The target was the DUF7344 domain-containing protein from Halogranum.

Target sequence: MSVEDRGSTFTIATTDDDLDADIPAETASDVFANARRRAVLTCLRDRDSTMEIDELAEAVAAEEFGTSREEVPEDRFERVLVSLHHTHLPKLADASIVSITQTNGVHVTGNAAAFEVLA

Starting minibinder: MSYTIEDVFEDDGIRFLKLRFSKDMILWLTSEGSMVHIKNGKIELIPKEKASEFQKKVFEEYFKKQ

Co-folded model of the target and the binder:
């Protein structure tokens, strides 16, 4: 169902036509099942689509904890950062939902089509 | 070599175990056999196939011998 919303959260506008096979249904189901992967996309959507990985982990941890970035406990930031490196960014990149560059630090760029399928 | 366990969490069906060996040396062990090494803010992913003998012994002690 398509929803047009001016809110601060990411809203996916979907119709039958918008859900044709750009991203396979089983791939989208697995990738978007994890709340942390969804939070990654929300953070990328709310910025210029590119973030350095430490900044991304801080933003995701803040979103998950419901705090400012300055107030995120270090252990929560570390958990997010480790799982982004080990699990989530590889899964997102393998599904072509993000692109990762490592020229000067690790930077993550979100694919605009992925923002439209985010539930 | 001695270490302490400082954190345990699960995400996406994967368990992560934080082992601290020194002020500057941390290893995150995963239930998949891979590891994340953090030293002085630098992160290195170590796939199971490239783990050192020491890292493999730590994995066996905490994930395979239970």

The structures and binding effects described here were all computed, and none was measured.

The first variant, T30N, left predicted binding about where it was. The binder's Thr30, on strand 3, had rested against the target's His86, and asparagine kept that contact while adding a hydrogen bond. Elsewhere the binder's Asp12 exchanged a hydrogen bond to the target's Asn34 for one to Thr87, so the changes may have balanced out. The starting design remained the reference, the best design so far against which each variant was compared.

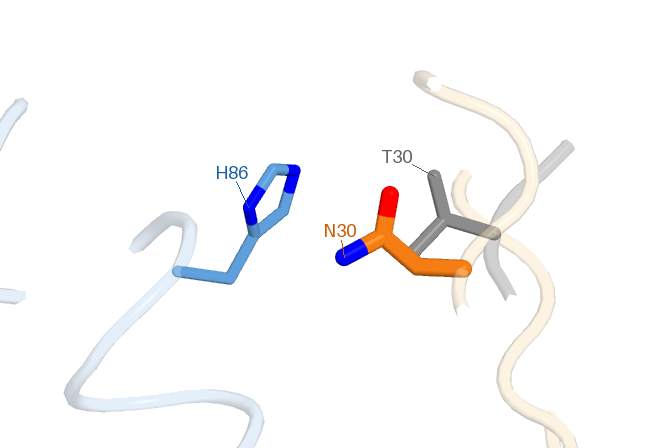
T30N beside the target's His86, with the old side chain in gray, the new one in orange and the target in blue. Throughout, dashed lines are the polar contacts of just the one model drawn; a bond that most other predictions lack is treated as absent in the text.

D7E and F9D, together on strand 1, brought a large predicted loss. Glu7 kept the aspartate's salt bridge to the target's Arg79, and Asp9 formed another where the phenylalanine ring had lain against that arginine. Pairing more acid with Arg79 was evidently not enough. Losing the ring's broad nonpolar face was a plausible cost, though the two edits were not separated here.

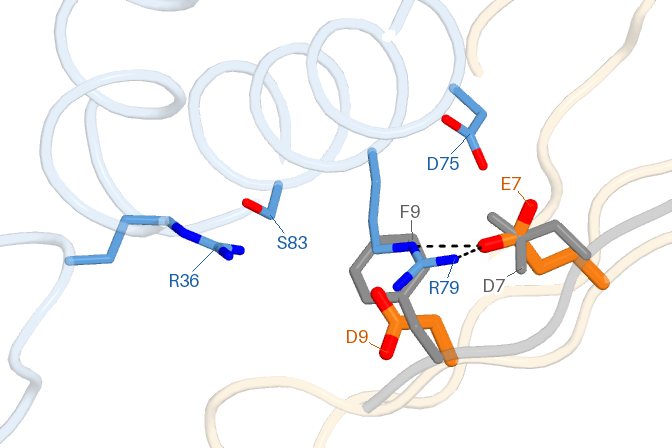
F9D and D7E with the target's Arg36, Asp75, Arg79 and Ser83.

F9R also produced a large predicted loss. The binder could no longer be placed reliably on the target, so there were no new contacts to interpret. The edit removed the ring that had covered the target's Arg79 and probably brought a positive charge close to it, an unpromising exchange.

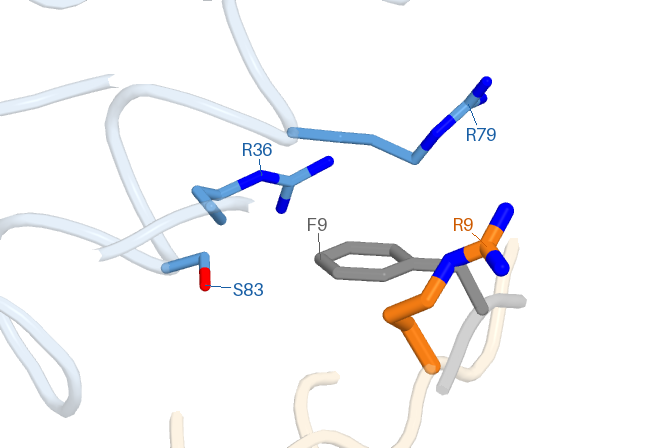
F9R near the target's Arg36, Arg79 and Ser83.

Combining D7W with D11F gave a large predicted loss, again without a dependable binding geometry. In the reference, the binder's Asp7 paired with the target's Arg79, while Asp11 formed a salt bridge to Arg36 and hydrogen bonds to Asn34, Ser83 and His88. Aromatic side chains could not be expected to reproduce that polar network, but the damage could not be divided between the edits.

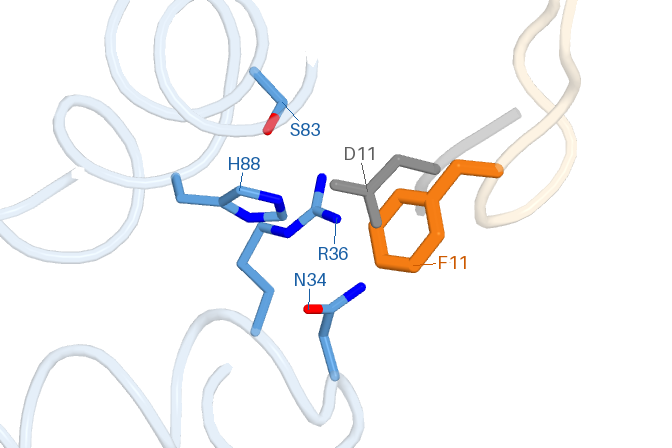
D11F, with the variant laid onto the earlier design's pose, among the target's Asn34, Arg36, Ser83 and His88.

With V36I, on strand 4, came a predicted gain. Isoleucine touched the same target residues as valine, Val82 and His86, and its extra carbon presumably filled the space between them better. The binder's Phe9 now reached the target's Val82 as well, and its Trp28 lay against Glu78 and hydrogen-bonded to it, suggesting a snugger fit along the target helix. This variant became the reference.

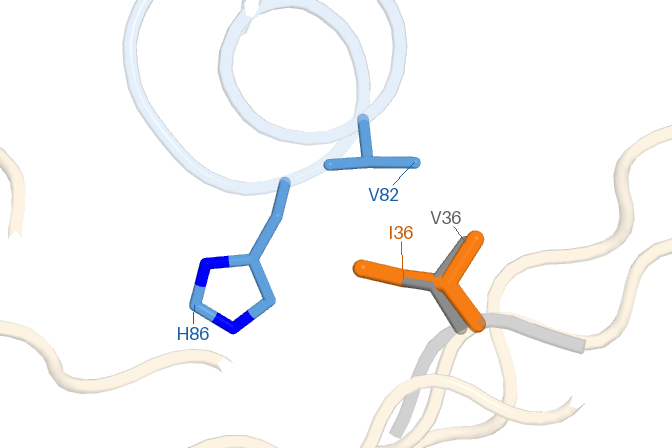
V36I against the target's Val82 and His86.

The pair D7Y and S34K led to a large predicted loss. Tyr7 lay along the target's Arg79 and hydrogen-bonded to it, but could not supply the salt bridge. In the binder's loop, Lys34 touched the target's His86 without the hydrogen bond that serine had made. The bonds from the binder's Val8 backbone to Arg79 and from its Trp28 to Glu78 also disappeared. New contacts elsewhere did not compensate, and either edit could have been responsible.

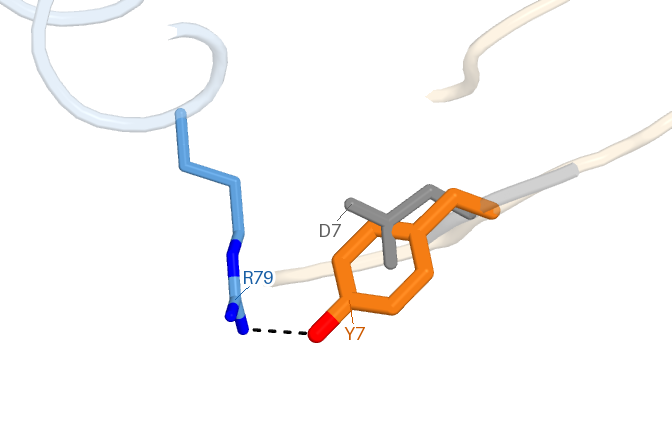
D7Y at the target's Arg79, with the old binder laid onto the new pose.

D11A alone was enough for a large predicted loss. Alanine only grazed the target's Ser83 and His88, giving up the aspartate's hydrogen bonds to them and to Asn34, along with the salt bridge to Arg36. The binder's neighbouring Asp12 lost its hold on Asn34 and His88 too. The carboxylate at position 11 therefore seemed both to anchor strand 1 and to help position the loop that followed.

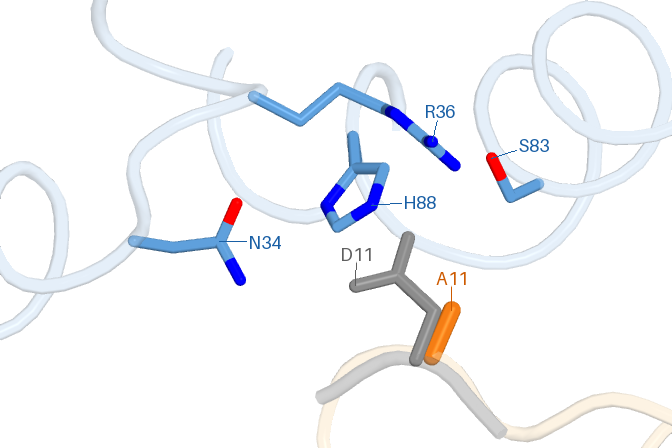
D11A among the target's Asn34, Arg36, Ser83 and His88.

L45S, on strand 5, made no appreciable difference to predicted binding. The binder's Leu45 had leaned on the target's His86, whereas the serine variant hydrogen-bonded to His85, with the backbone taking part. A modest nonpolar contact could apparently be traded for polar ones at this position. The reference kept its leucine.

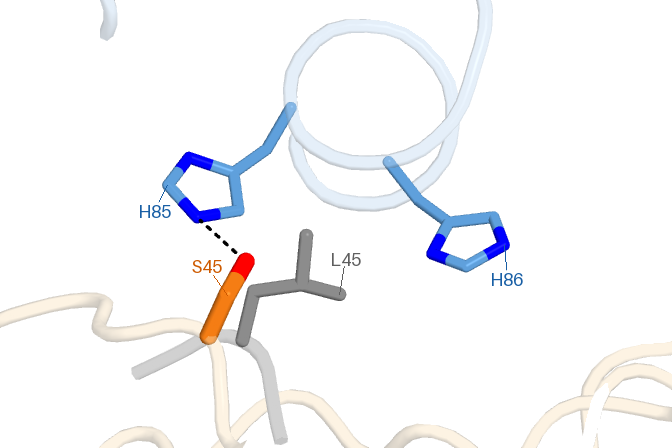
L45S near the target's His85 and His86.

A large predicted loss followed when D7P was combined with I43A. Proline made no lasting contact with the target, so the salt bridge to Arg79 was gone, as was the binder's Val8 backbone bond to that residue. Proline also lacks the amide hydrogen used in strand pairing and may have distorted strand 1. On strand 5, Ala43 still touched the target's Leu81 and His85, though with less surface to offer than isoleucine. The share of each edit remained unknown.

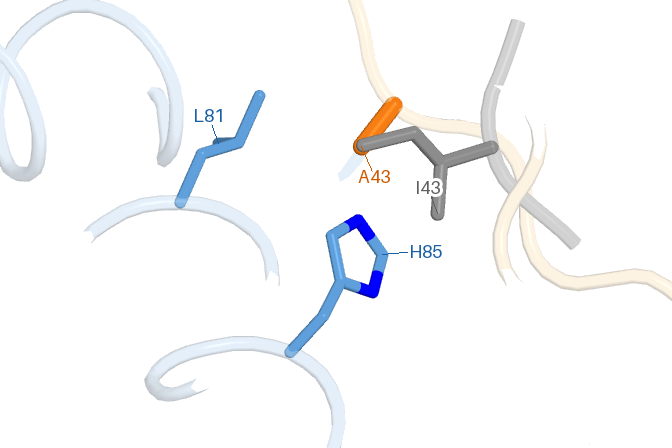
I43A beside the target's Leu81 and His85.

K48A yielded a predicted gain. Neither lysine nor alanine at this binder loop position was in steady contact with the target, and no contacts changed elsewhere, so the interface did not explain the result. The edit was carried forward alongside V36I.

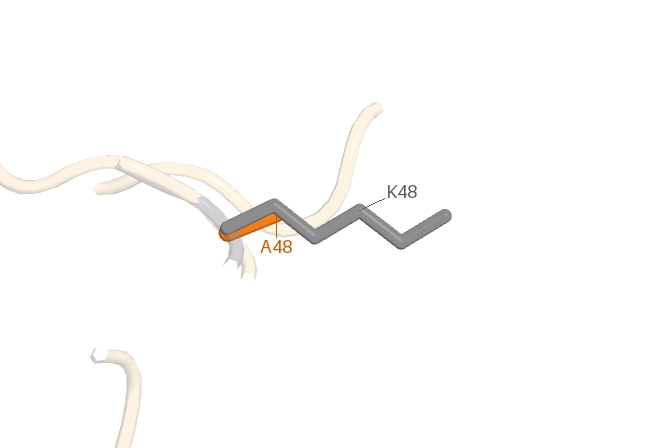
K48A, with no target residue close enough to be drawn.

Two loop edits, S34P and A51T, together gave a further predicted gain. The binder's Ser34 had hydrogen-bonded to the target's His86. Pro34 nestled against that histidine and made a backbone hydrogen bond to it, and the binder's Glu32 gained a backbone bond there too, while its Leu45 slipped off His86. Proline may have held the loop in a shape suited to the histidine. Position 51 had no steady target contact before or after, but a contribution from Thr51 could not be excluded. Both edits entered the reference.

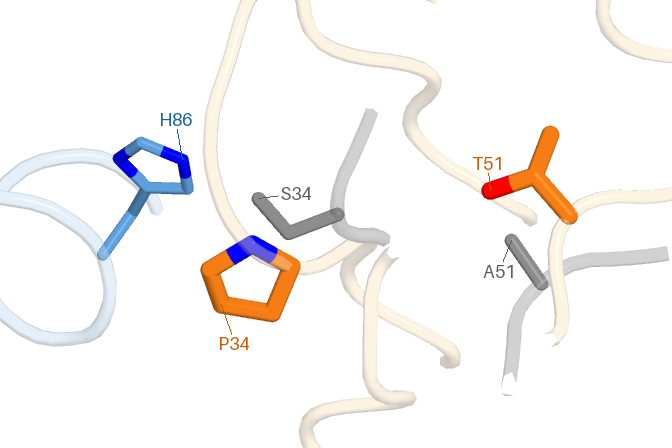
S34P and A51T, shown with the target's His86.

For I36V with L45F, the outcome was a large predicted loss. Back at valine, binder position 36 kept the target's Val82 but no longer reached His86. Phe45 settled against the target's His85, which leucine had only brushed, and the binder's Thr30 gained a hydrogen bond to His86. Undoing the earlier isoleucine gain probably accounted for some of the loss, although the bulkier phenylalanine may have added to it.

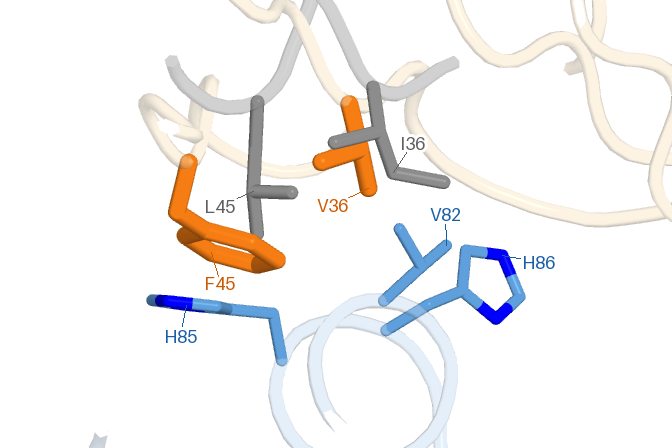
I36V and L45F with the target's Val82, His85 and His86.

F9S resulted in a large predicted loss and left the binder's placement uncertain. In the reference, the binder's Phe9 spanned the target's Arg79 and Val82, a surface that serine was too small and polar to cover. Since acidic, basic and now neutral polar replacements had all fared badly, the missing ring was a simpler explanation than charge alone.

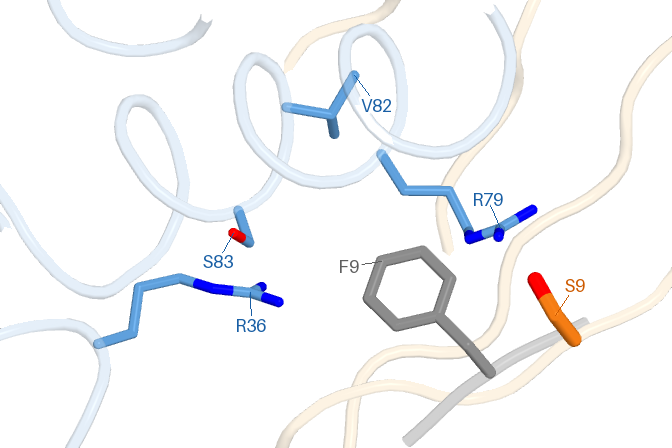
F9S near the target's Arg36, Arg79, Val82 and Ser83.

D12Q and P34T jointly caused a large predicted loss. The binder's Asp12, in the loop after strand 1, had formed salt bridges to the target's Arg37 and Lys91 and a hydrogen bond to Asn34. Neutral glutamine stayed against Thr87 and His88, but its only polar link was a hydrogen bond to Arg37. The binder's Thr34 still touched and hydrogen-bonded to the target's His86, although the backbone bond from its Glu32 was lost. The missing charge looked the likelier cause, without being isolated.

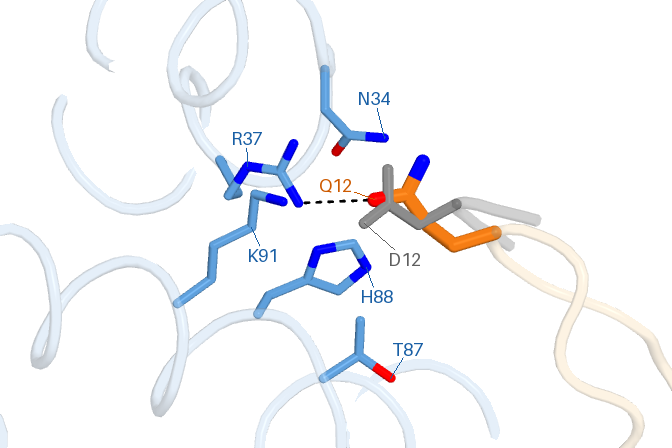
D12Q among the target's Asn34, Arg37, Thr87, His88 and Lys91.

On its own, D7E gave a predicted loss. Like aspartate, glutamate paired with the target's Arg79 and sat near the like-charged Asp75. However, the hydrogen bonds from the binder's Val8 backbone to Arg79 and from its Trp28 to Glu78 were lost, suggesting that the longer side chain shifted the local fit. This loss was smaller than that of D7E with F9D, consistent with F9D having done harm of its own, though the reference had changed in between.

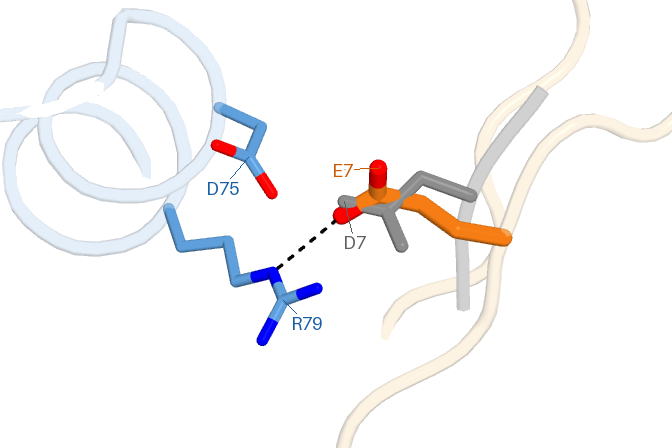
D7E with the target's Asp75 and Arg79.

Predicted binding was essentially unchanged by L45I. Isoleucine made fuller contact with the target's His85 than leucine had, while the binder's Phe9 lost touch with Val82. As with serine, altering what position 45 offered His85 brought no net benefit, and leucine was retained.

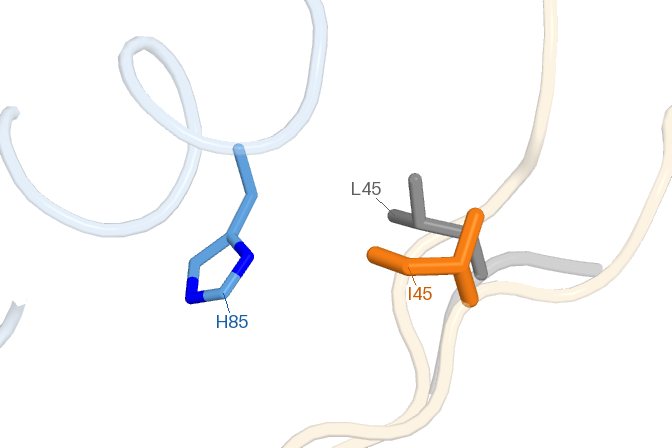
L45I beside the target's His85.

The variant F9W showed a predicted loss. Tryptophan preserved the contacts with the target's Arg79 and Val82 and added a hydrogen bond to Ser83. Around it, though, the binder's Phe16 came away from Ser83, its Ile38 left Glu78, and its Trp28 lost the hydrogen bond to that glutamate. Keeping an aromatic ring cost less than the polar replacements had, but the larger indole seemed to displace nearby contacts.

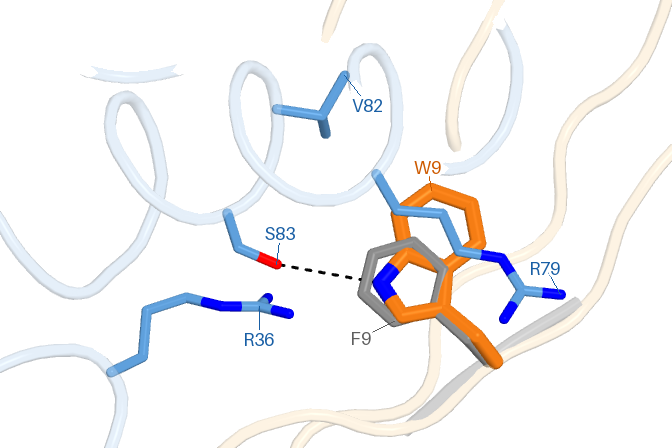
F9W with the target's Arg36, Arg79, Val82 and Ser83.

D12Y came with a large predicted loss. Tyrosine touched only the target's His88, abandoning the salt bridges to Arg37 and Lys91, the hydrogen bond to Asn34 and the contact with Thr87. The binder's Asp11 also lost its bond to the target's Asn34, and its Pro34 lost the backbone bond to His86. Taken with the glutamine variant, this pointed to a need for a compact negative charge at position 12.

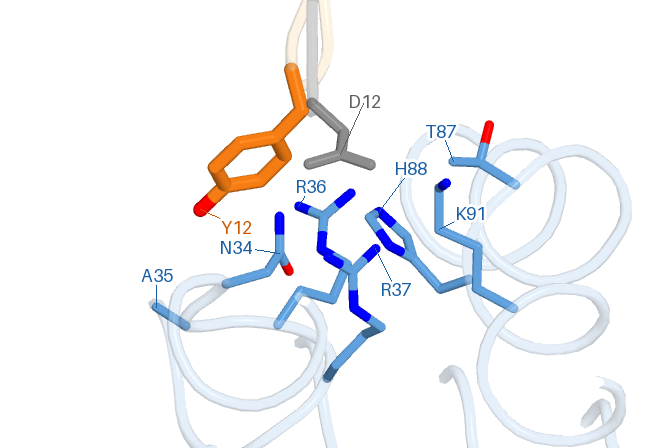
D12Y near the target's Asn34, Arg37, Thr87, His88 and Lys91.

I36N produced a large predicted loss. Asparagine turned to the target's His85, touching it and forming a hydrogen bond, and gave up the isoleucine's contacts with Val82 and His86. The binder's Pro34 also ceased to lie against His86. A new hydrogen bond appeared to be poor compensation for the nonpolar filling at this spot.

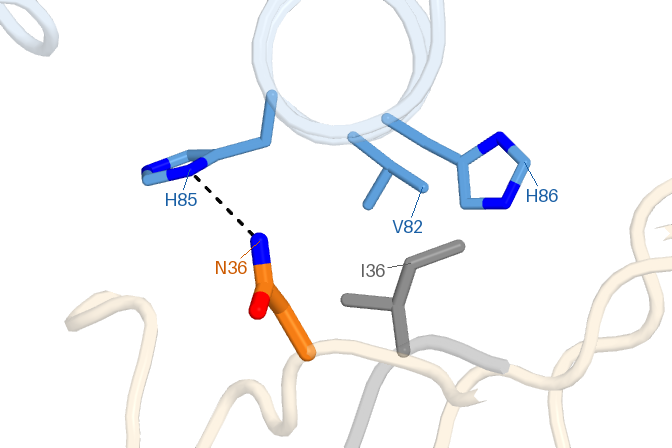
I36N with the target's Val82, His85 and His86.

The best design overall carried S34P, V36I, K48A and A51T. It showed a large predicted gain over the starting design, and its interface was modelled with confidence.

Final sequence: MSYTIEDVFEDDGIRFLKLRFSKDMILWLTSEGPMIHIKNGKIELIPAEKTSEFQKKVFEEYFKKQ

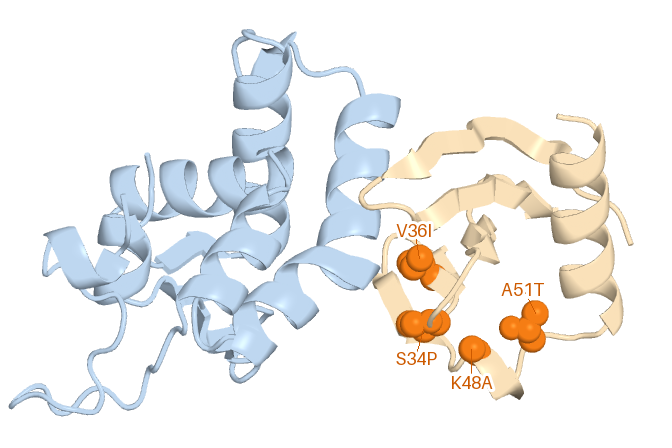
The final complex, with the target in pale blue, the binder in pale orange and the side chains that differ from the start as orange spheres.

For this target, the predictions favored a binder that met the basic residues with short acidic side chains. The binder's Asp11 served the target's Arg36, Asn34, Ser83 and His88, its Asp12 bridged Arg37 and Lys91, and its Asp7 paired with Arg79. Every variant that replaced one of these aspartates was predicted to bind less well, even the one that merely lengthened Asp7 to glutamate.

Along the target helix bearing Val82 and His86, the predictions favored nonpolar side chains of closely matched size: phenylalanine at binder position 9, over Arg79 and Val82, and isoleucine at 36, against Val82 and His86. Proline at 34 suited His86, although its gain came together with Thr51. The binder's Ile14, Phe16, Trp28 and Ile43 completed this surface and its Lys18 paired with the target's Glu78, but none of these was tested alone. Binder position 30 tolerated asparagine and 45 tolerated serine or isoleucine, while alanine at 48 was favored for reasons the contacts did not reveal.

The changes to avoid, by these predictions, were neutral replacements for the aspartates, polar or larger residues at position 9, and a smaller or polar residue at 36. Extra hydrogen bonds and salt bridges did not pay when they came at the expense of a well-fitting nonpolar contact at either of those two positions.